# Tuning a nanobody against a Halorussus protein

The starting design was a nanobody that sat against a strand-rich face of a twin-arginine translocation signal domain-containing protein from Halorussus. All structures and binding outcomes described here were computed rather than measured. Residues are numbered sequentially along each chain, without an antibody numbering scheme.

Target sequence: MSQKDSDVSRRTVLKKGAGAAAVAAGGLAATSGSASAVDYRYLRVQGKGSYHIQLYADDVEVTEYGVELQPVKSYDTTEGTLWDLEGKVDGEINSTPNDYAQFKVYGFDEFGPRTWDDGVEVFYAGDQVSE

Starting nanobody: EVQLQASGGGFVQPGGSLRLSCAASGATLSDYVNGWFRQAPGKEREFVSAIWVSGRVFHYYADSVKGRFTISRDNSKNTVYLQMNSLRAEDTATYYCAWGKFVFSSESYDYWGQGTQVTVSS

A model of the two together, with the target as the first chain:
Amino acid sequence: MSQKDSDVSRRTVLKKGAGAAAVAAGGLAATSGSASAVDYRYLRVQGKGSYHIQLYADDVEVTEYGVELQPVKSYDTTEGTLWDLEGKVDGEINSTPNDYAQFKVYGFDEFGPRTWDDGVEVFYAGDQVSE
Amino acid sequence: EVQLQASGGGFVQPGGSLRLSCAASGATLSDYVNGWFRQAPGKEREFVSAIWVSGRVFHYYADSVKGRFTISRDNSKNTVYLQMNSLRAEDTATYYCAWGKFVFSSESYDYWGQGTQVTVSS
């Protein structure tokens, strides 16, 4: 119920919105542009447990911290910037299932190594991510 | 049981080259991040390089070795290599290979080989 679950981006760059010129739907215009102002999608981590996710992207911004979030780290690599996200979520803390982590991911390229506890679910741009 | 064997160390003059190898048994290298670390006497172990493959190949290098060292792997031999060129005195260390889950942090590596000594000196 915060403004952060707004409909800023409802489409991934993987959606079939192609064919038309980039529209105001954000993310769609970012399939080839690295500097697009609307080129982000949400990474959401929910459920109960610990997670550790590495991914390649231009930038990452924390919007929801969950129960615990280690300092967000990044590393310059031969193939781009690798981001390191490690934390803990617990949707049962206060009888609501909203104690989750969430990140804006700008210029997403690819997931790196990743793992999480069995009670955790991870979504990128609304699609469930597997380990 | 996973076992890693690092080899290829030796004595070399500045500007020289060495190629380290890390052969594994008990696991397939493609299931892991494959890394190299080094430790000089009196210093903490530090990250040198890593390779990870998920459709694309990703290579990682510490700034101090970037441009001089090249990591690679040979799946048919279950072996990871570190080609070290333009060696300098400060590259003198015991080099360890390690396989694990995540790049950079030594705590995320589950398997470690015994070290191989590299000594760069006139």
């Amino acid at each position: 119920m915060s403004q952060k679950d707004s409909d800023v981006s409802r489409r991934t760059v993987l959606k079939k919105g192609a064919g038309a010129a980039a529209v105001a739907a954000g993310g769609l215009a970012a399939t080839s542009g690295s500097a697009s102002a609307v080129d982000y999608r949400y990474l959401r981590v929910q459920g109960k447990g610990s997670y550790h996710i590495q991914l390649y992207a231009d930038d990452v911004e924390v919007t929801e911290y969950g129960v615990e979030l280690q300092p967000v780290k990044s590393y310059d690599t031969t193939e781009g910037t690798l981001w390191d996200l490690e934390g803990k979520v617990d949707g049962e803390i206060n009888s609501t299932p909203n104690d989750y982590a969430q990140f804006k991911v700008y210029g997403f390229d690819e997931f790196g190594p990743r793992t999480w506890d069995d009670g955790v679910e991870v979504f990128y741009a609304g699609d469930q991510v597997s380990e | 049981e996973v076992q890693l064997q690092a080899s290829g160390g030796g004595f070399v003059q500045p500007g020289g080259s060495l190629r380290l190898s890390c052969a594994a048994s008990g696991a397939t290298l493609s299931d892991y991040v494959n890394g190299w670390f080094r430790q000089a006497p009196g210093k903490e172990r530090e990250f040198v390089s890593a390779i990870w493959v998920s459709g694309r190949v990703f290579h990682y290098y510490a700034d101090s070795v970037k441009g001089r060292f090249t990591i690679s792997r040979d799946n048919s031999k279950n072996t990871v290599y570190l080609q070290m060129n333009s060696l300098r005195a400060e590259d003198t260390a015991t080099y360890y290979c390690a396989w694990g889950k995540f790049v950079f942090s030594s705590e995320s590596y589950d398997y470690w080989g015994q070290g191989t000594q590299v000594t760069v000196s006139s």

In the nanobody's CDR2, Trp52 lay against the target's Gly112 and Pro113, Arg56 formed salt bridges with its Asp109 and Glu110, and Phe58 covered its Tyr56, Glu79 and Glu110. Binder His59 hydrogen-bonded through its backbone to the target's Thr78 and Glu79, and framework Tyr60 to the target's Tyr56. CDR3 spread Phe102, Val103 and Phe104 over a patch including the target's His52, Gln54, Tyr75 and Leu82, while Val33 in CDR1 met the target's Pro113.

Every mutation below was made in the nanobody, and each step was built on and compared with the running best.

Step 1. Ser54 to Gly was predicted to be affinity-enhancing. This CDR2 position only grazed the target's Glu110, before and after, but the neighbouring binder Gly55 gained a backbone hydrogen bond to that glutamate. Glycine allows backbone angles that other residues disfavor, which may have helped the loop turn toward it. The mutation was carried forward.

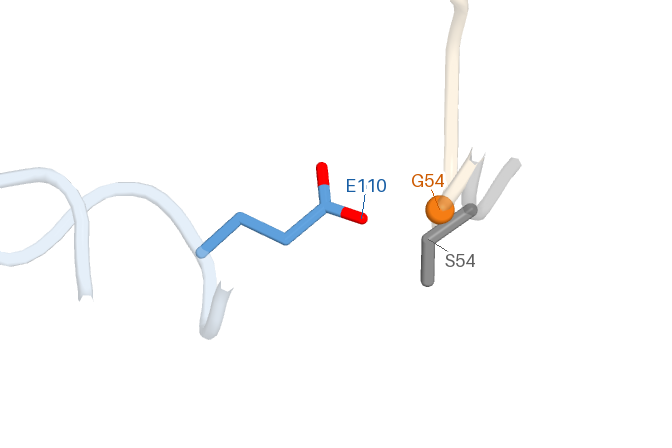
Ser54 to Gly near the target's Glu110, with the old binder laid onto the new pose; in close-ups, old side chains are gray, new ones orange and target residues blue. Here and below, any dashes link polar atoms that lie close in one sampled model; the text goes by what most predictions agree on, which may be fewer bonds.

Step 2. Introduced together into the running best, Phe102 to His and Val103 to Ile produced a predicted gain in binding. In CDR3, histidine kept most of the phenylalanine's contacts, giving up the target's Arg114 but adding hydrogen bonds to its His52 and Thr115. A ring with polar nitrogens plausibly suits this partly polar patch. Ile103 extended beyond the target's Leu82 to Gln54 and Pro113, and its backbone hydrogen-bonded to Gln54. Binder Lys101 also came to rest on the target's Thr115. Both mutations were kept, though their shares of the gain are unknown.

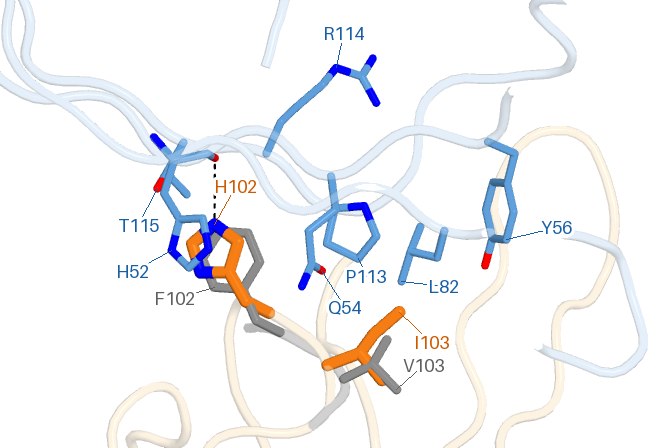
Phe102 to His and Val103 to Ile among the target's His52, Gln54, Leu82, Pro113 and Thr115.

Step 3. Trp52 to Leu, Arg56 to Lys and Val57 to Arg left the nanobody a far weaker predicted binder. No reliable pose emerged, so only the old CDR2 contacts offer clues. Leucine lacks the broad ring that had covered the target's Phe111, Gly112 and Pro113, and lysine keeps arginine's charge but may bridge the target's Asp109 and Glu110 less well. Val57 had only brushed the target's Glu79. All three mutations were dropped.

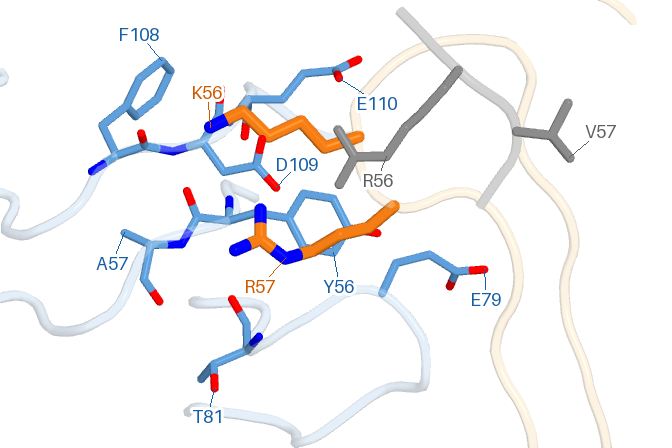
Val57 to Arg and Arg56 to Lys, laid onto the earlier pose near the target's Tyr56, Glu79, Asp109 and Glu110.

Step 4. After Asp31 to Asn, Gly55 to Thr and Val57 to Pro, the predicted affinity was higher. Thr55 retained the backbone hydrogen bond to the target's Glu110 and added a side-chain hydrogen bond and close packing, a natural pairing of hydroxyl and carboxylate. Pro57 stayed at the margin of the target's Glu79 and may have stiffened CDR2, while position 31 in CDR1 remained out of steady contact. Binder Trp52 also reached the target's Tyr56. Threonine offers the most visible explanation but was not tested alone, and all three were carried forward.

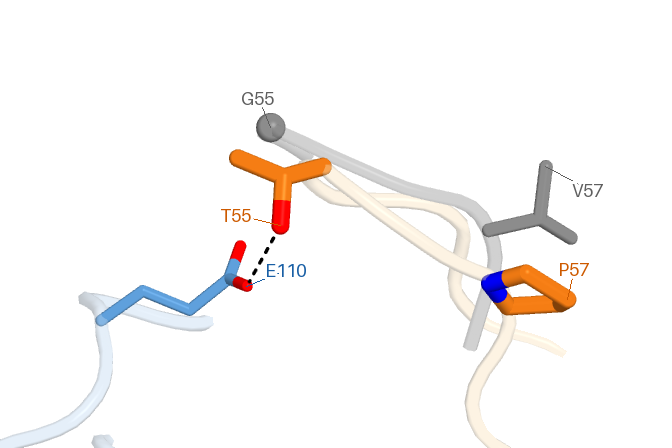
Gly55 to Thr and Val57 to Pro, with the target's Glu110.

Step 5. The combination of Ser30 to Lys, Val33 to Ala and Lys101 to Asn was predicted to be strongly affinity-reducing. Alanine hardly reached the target's Pro113, which valine had pressed against, and binder Arg56 lost a hydrogen bond to the backbone of the target's Glu79. Asn101 still met the target's Thr115, and position 30 had no lasting contact either way. Thinner packing at the proline or the lost charge at 101 could have contributed. None was kept.

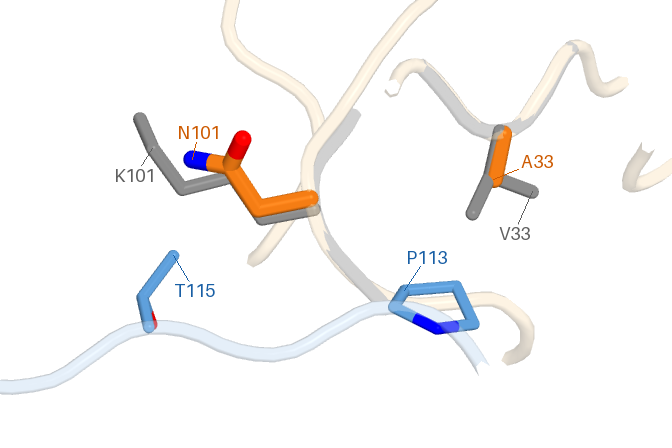
Lys101 to Asn and Val33 to Ala beside the target's Pro113 and Thr115, with the old binder laid onto the new pose.

Step 6. Trp52 to Val and His59 to Ile produced a large loss in predicted binding. The variant had no dependable placement on the target. Valine is probably too small to span the target's Tyr56, Gly112 and Pro113 as tryptophan had, and isoleucine cannot reproduce histidine's side-chain hydrogen bond to the target's Glu79. The running best stood.

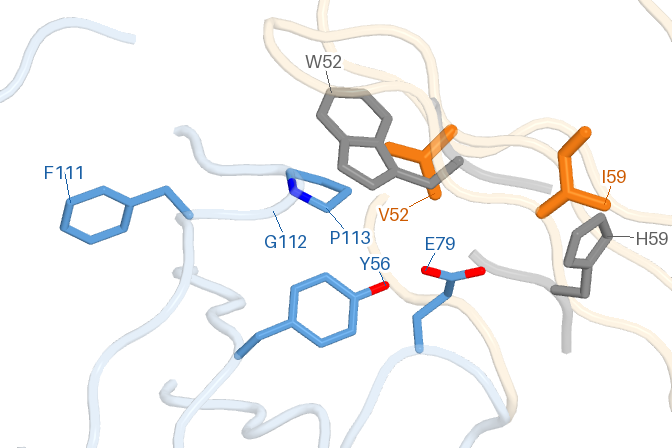
Trp52 to Val and His59 to Ile, with the target's Tyr56, Glu79, Gly112 and Pro113.

Step 7. Trp52 to Gln and His102 to Asn made the nanobody a much weaker binder in the prediction. Again the pose was uncertain. Both mutations exchanged a ring beside the target's Pro113 for an amide, which can hydrogen-bond but offers less flat surface. Every replacement of binder Trp52 so far had coincided with an unresolved pose, suggesting an anchoring role, although other mutations were always present. The pair was discarded.

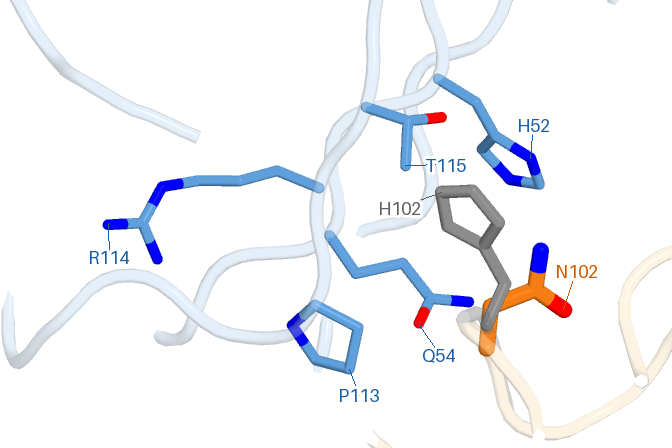
His102 to Asn, laid onto the earlier pose among the target's His52, Gln54, Pro113 and Thr115.

Step 8. With Gly100 to Met, the computed affinity was far lower. Neither residue made steady contact with the target, yet the pose shifted. Binder Trp52 and Tyr60 lost their packing against the target's Tyr56, and binder Arg56 lost its salt bridge to the target's Glu110. The effect was evidently indirect: the base of CDR3 may need glycine's flexibility or have no room for a side chain. Glycine stayed.

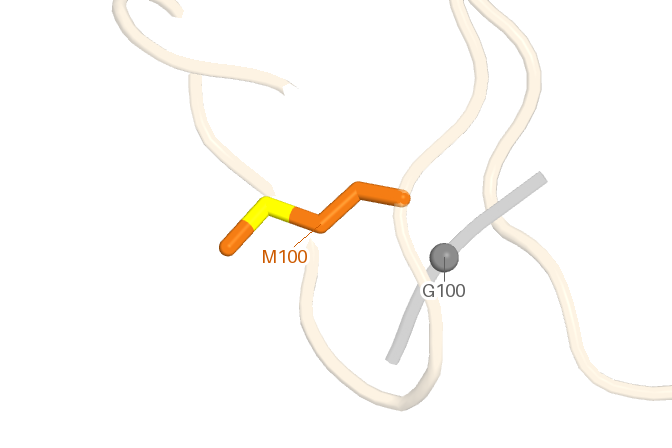
Gly100 to Met, with no target residue close enough to be drawn.

Step 9. Gly54 to His with Phe58 to Thr was modelled as sharply affinity-reducing. Where phenylalanine had covered the target's Tyr56, Glu79 and Glu110, the smaller threonine reached only Glu79. His54 found no steady partner, binder Thr55 lost its backbone hydrogen bond and packing with the target's Glu110, and binder Trp52 left the target's Tyr56. Removing the ring and restricting the glycine turn could each have loosened CDR2. Neither mutation was retained.

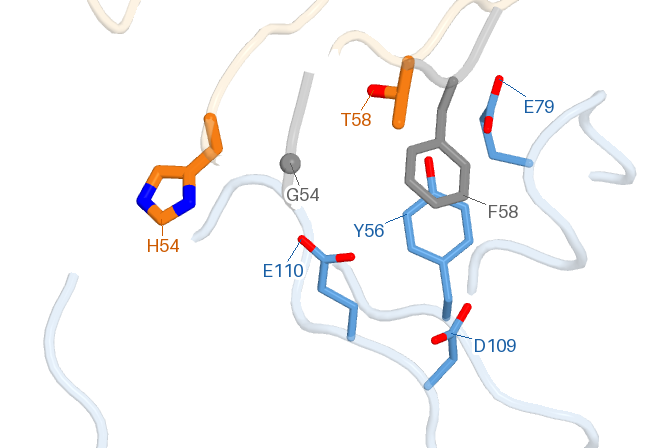
Phe58 to Thr and Gly54 to His, with the target's Tyr56, Glu79, Asp109 and Glu110.

Step 10. Introducing Pro57 to His, His59 to Tyr and His102 to Met brought a steep fall in predicted binding. Tyr59 only skimmed the target's Thr78 and Glu79, without histidine's hydrogen bonds to the latter. Met102 filled much the same patch as before but lost the hydrogen bonds to the target's His52 and Thr115. Position 57 remained peripheral, and binder Trp52, Arg56 and Tyr60 each lost contact with part of the site. Bulk alone seemed a poor substitute for polar partners, and the set was dropped.

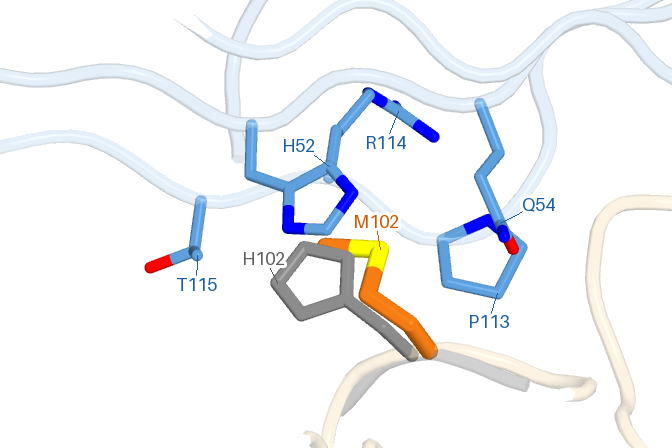
His102 to Met among the target's His52, Gln54, Pro113, Arg114 and Thr115.

Step 11. Pro57 to Tyr and His59 to Arg left the nanobody about as good a binder, by prediction. Arginine preserved the backbone hydrogen bond to the target's Glu79 and formed a salt bridge with it, while Tyr57 made only the glancing contact that proline had. One polar partner for Glu79 seems to have stood in for another, though the two mutations might also have offset each other. The running best was unchanged.

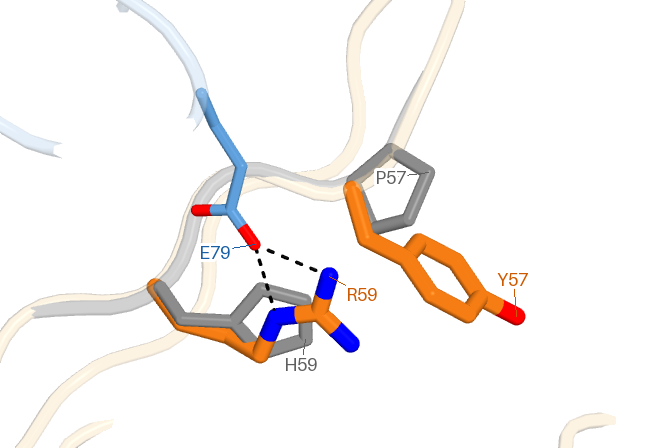
His59 to Arg and Pro57 to Tyr beside the target's Glu79, with the old binder laid onto the new pose.

Step 12. After Ser30 to Lys and Asn34 to Gln, the affinity was predicted to be higher. Neither CDR1 position touched the target steadily, before or after, so the contacts do not explain the gain. Both mutations were carried forward. Lys30 had also appeared in step 5, which now pointed suspicion at its companions there.

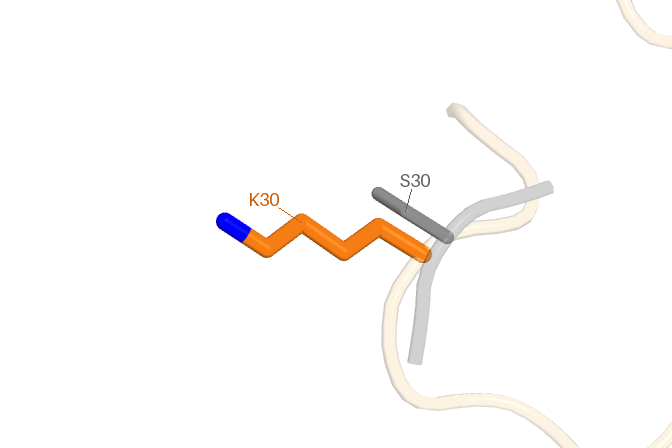
Ser30 to Lys, with no target residue near enough to be drawn.

Step 13. Gly100 to Met, Lys101 to Asn and Asp110 to Asn were together predicted to reduce affinity heavily. The variant could not be placed with confidence. Of these CDR3 residues, only Lys101 had been in steady contact, with the target's Thr115. Met100 had been damaging alone and was the likeliest cause, though the others may have added to it. None was kept.

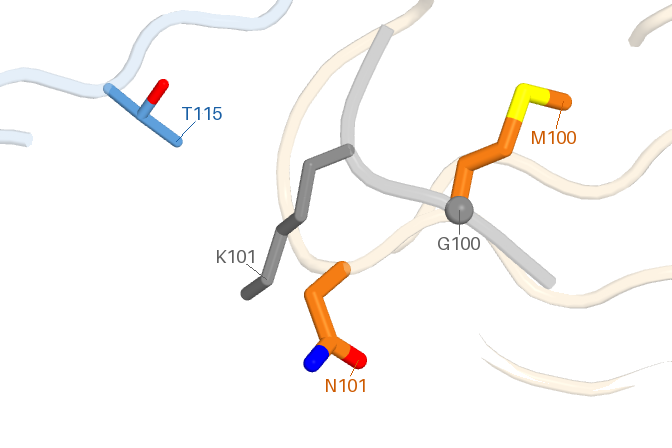
Lys101 to Asn and Gly100 to Met, laid onto the earlier pose near the target's Thr115.

Step 14. Added to the running best, Gly54 to Glu and His59 to Arg produced a loss in predicted binding. Glu54 formed a salt bridge with the target's Arg114, and Arg59 with the target's Glu79. However, the pose shifted, binder Thr55 lost its backbone hydrogen bond and packing with the target's Glu110, and binder Trp52 slipped off the target's Tyr56. The same losses had accompanied His54, and Arg59 had been tolerated in step 11, so replacing glycine was the more likely cause. The pair was dropped.

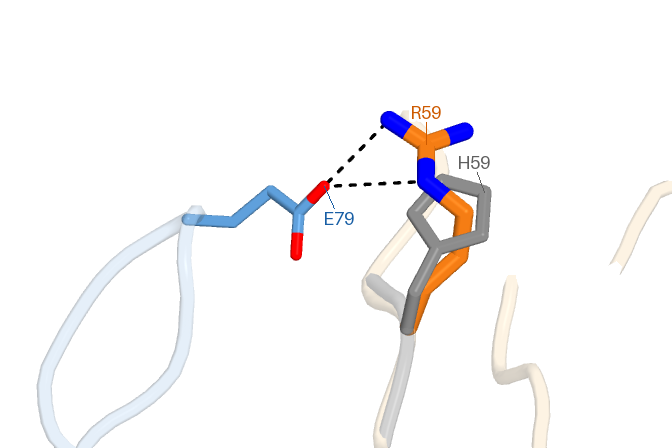
His59 to Arg beside the target's Glu79.

Step 15. Ser108 to Asp left the nanobody a roughly equal predicted binder. Serine had made no steady contact from this CDR3 position, and aspartate merely brushed the target's His52, probably too lightly to matter. Serine stayed.

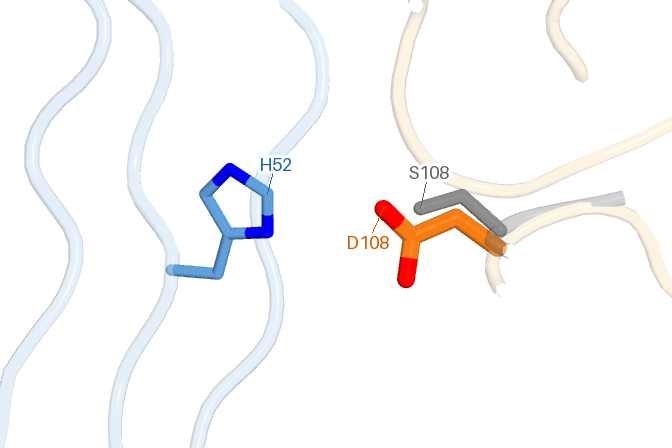
Ser108 to Asp near the target's His52.

Step 16. Following Lys101 to Asn and Ser105 to Gly, the modelled affinity was much lower. Asn101 still lay against the target's Thr115, and CDR3 position 105 stayed clear of the target. As in step 5, which also carried Asn101, binder Arg56 lost its hydrogen bond to the backbone of the target's Glu79. That repetition implicates the loss of lysine, but local contacts do not explain it, and Gly105 may also have loosened the loop. Both were discarded.

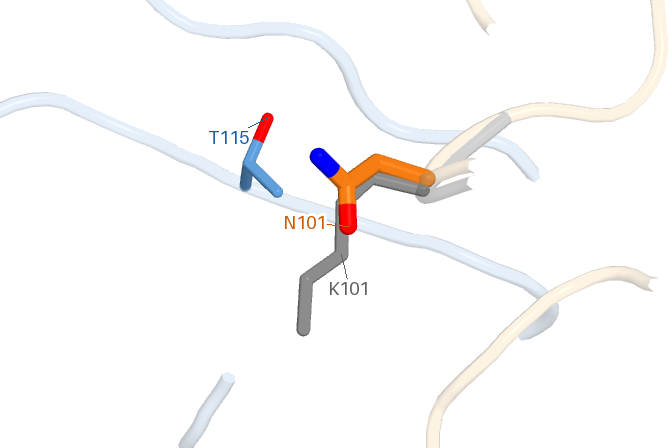
Lys101 to Asn beside the target's Thr115.

Step 17. Gly100 to Met with Lys101 to Asn was computed to be strongly affinity-reducing. No trustworthy pose was found, leaving the contact between binder position 101 and the target's Thr115 in doubt. The result echoed step 13 and showed that mutating binder Asp110 was not needed for that outcome. The running best stood.

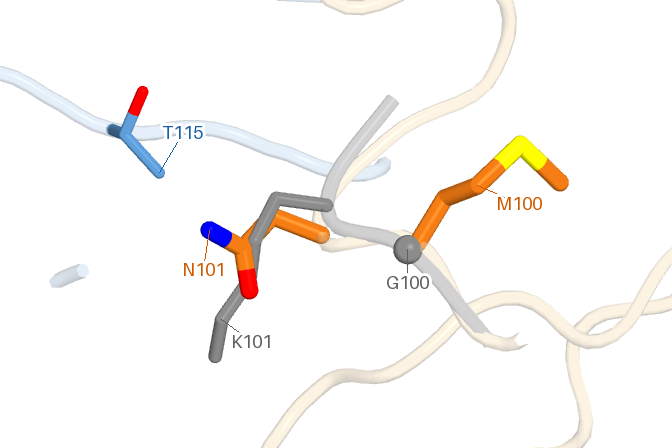
Lys101 to Asn and Gly100 to Met, placed on the earlier design's pose with the target's Thr115.

Step 18. Gly100 to Met, now introduced into the running best that carried Lys30 and Gln34, produced a large predicted loss in binding. Methionine again made no steady contact, and the pose moved. Binder Arg56 and Phe58 picked up new packing, but binder Thr55 lost its hydrogen bonds to the target's Glu110 and binder Trp52 left the target's Tyr56. Glycine's apparent structural role held in this background too, and it was retained.

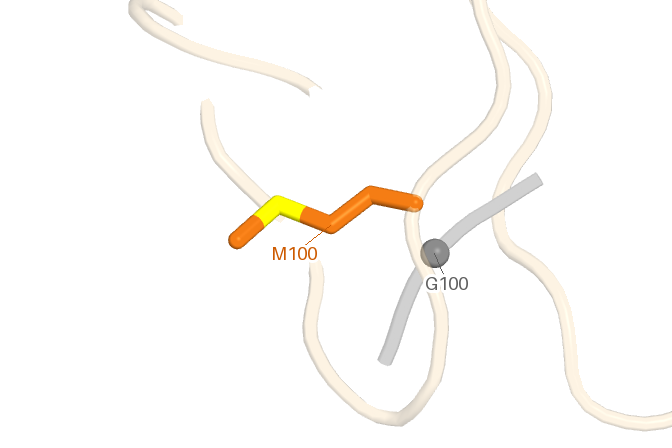
Gly100 to Met, with no target residue within drawing range.

The overall best was the design from step 12, with a confidently modelled interface and far stronger predicted binding than the start. It carried Lys30, Asn31, Gln34, Gly54, Thr55, Pro57, His102 and Ile103.

Final nanobody: EVQLQASGGGFVQPGGSLRLSCAASGATLKNYVQGWFRQAPGKEREFVSAIWVGTRPFHYYADSVKGRFTISRDNSKNTVYLQMNSLRAEDTATYYCAWGKHIFSSESYDYWGQGTQVTVSS

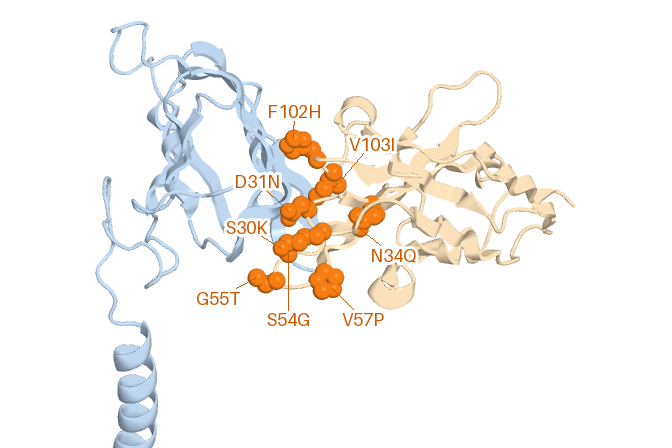
The whole final complex, with the target pale blue, the binder pale orange and side chains that differ from the start as orange spheres.

For this target, the predictions favor aromatic cover ringed by polar partners. Binder Trp52, Phe58 and Tyr60 gather around the target's Tyr56, with Trp52 and Val33 meeting its Pro113. The target's acidic residues suit donors and positive charge: binder Arg56 for Asp109 and Glu110, Thr55 for Glu110, and histidine or perhaps arginine at 59 for Glu79. In CDR3, the predictions favor a hydrogen-bonding ring at 102 for the target's His52 and Thr115, backed by Lys101, with hydrophobic Ile103 at the target's Gln54 and Pro113 and Phe104 at its Tyr75.

They also favor keeping glycine at binder positions 54 and 100, while 57 and 108 appear more forgiving. The changes to avoid are a bulky residue at 100, smaller side chains at 33, 52 or 58, asparagine at 101, and new salt bridges that come at the expense of CDR2's fit. Of these warnings, only the first rests on a mutation tested alone.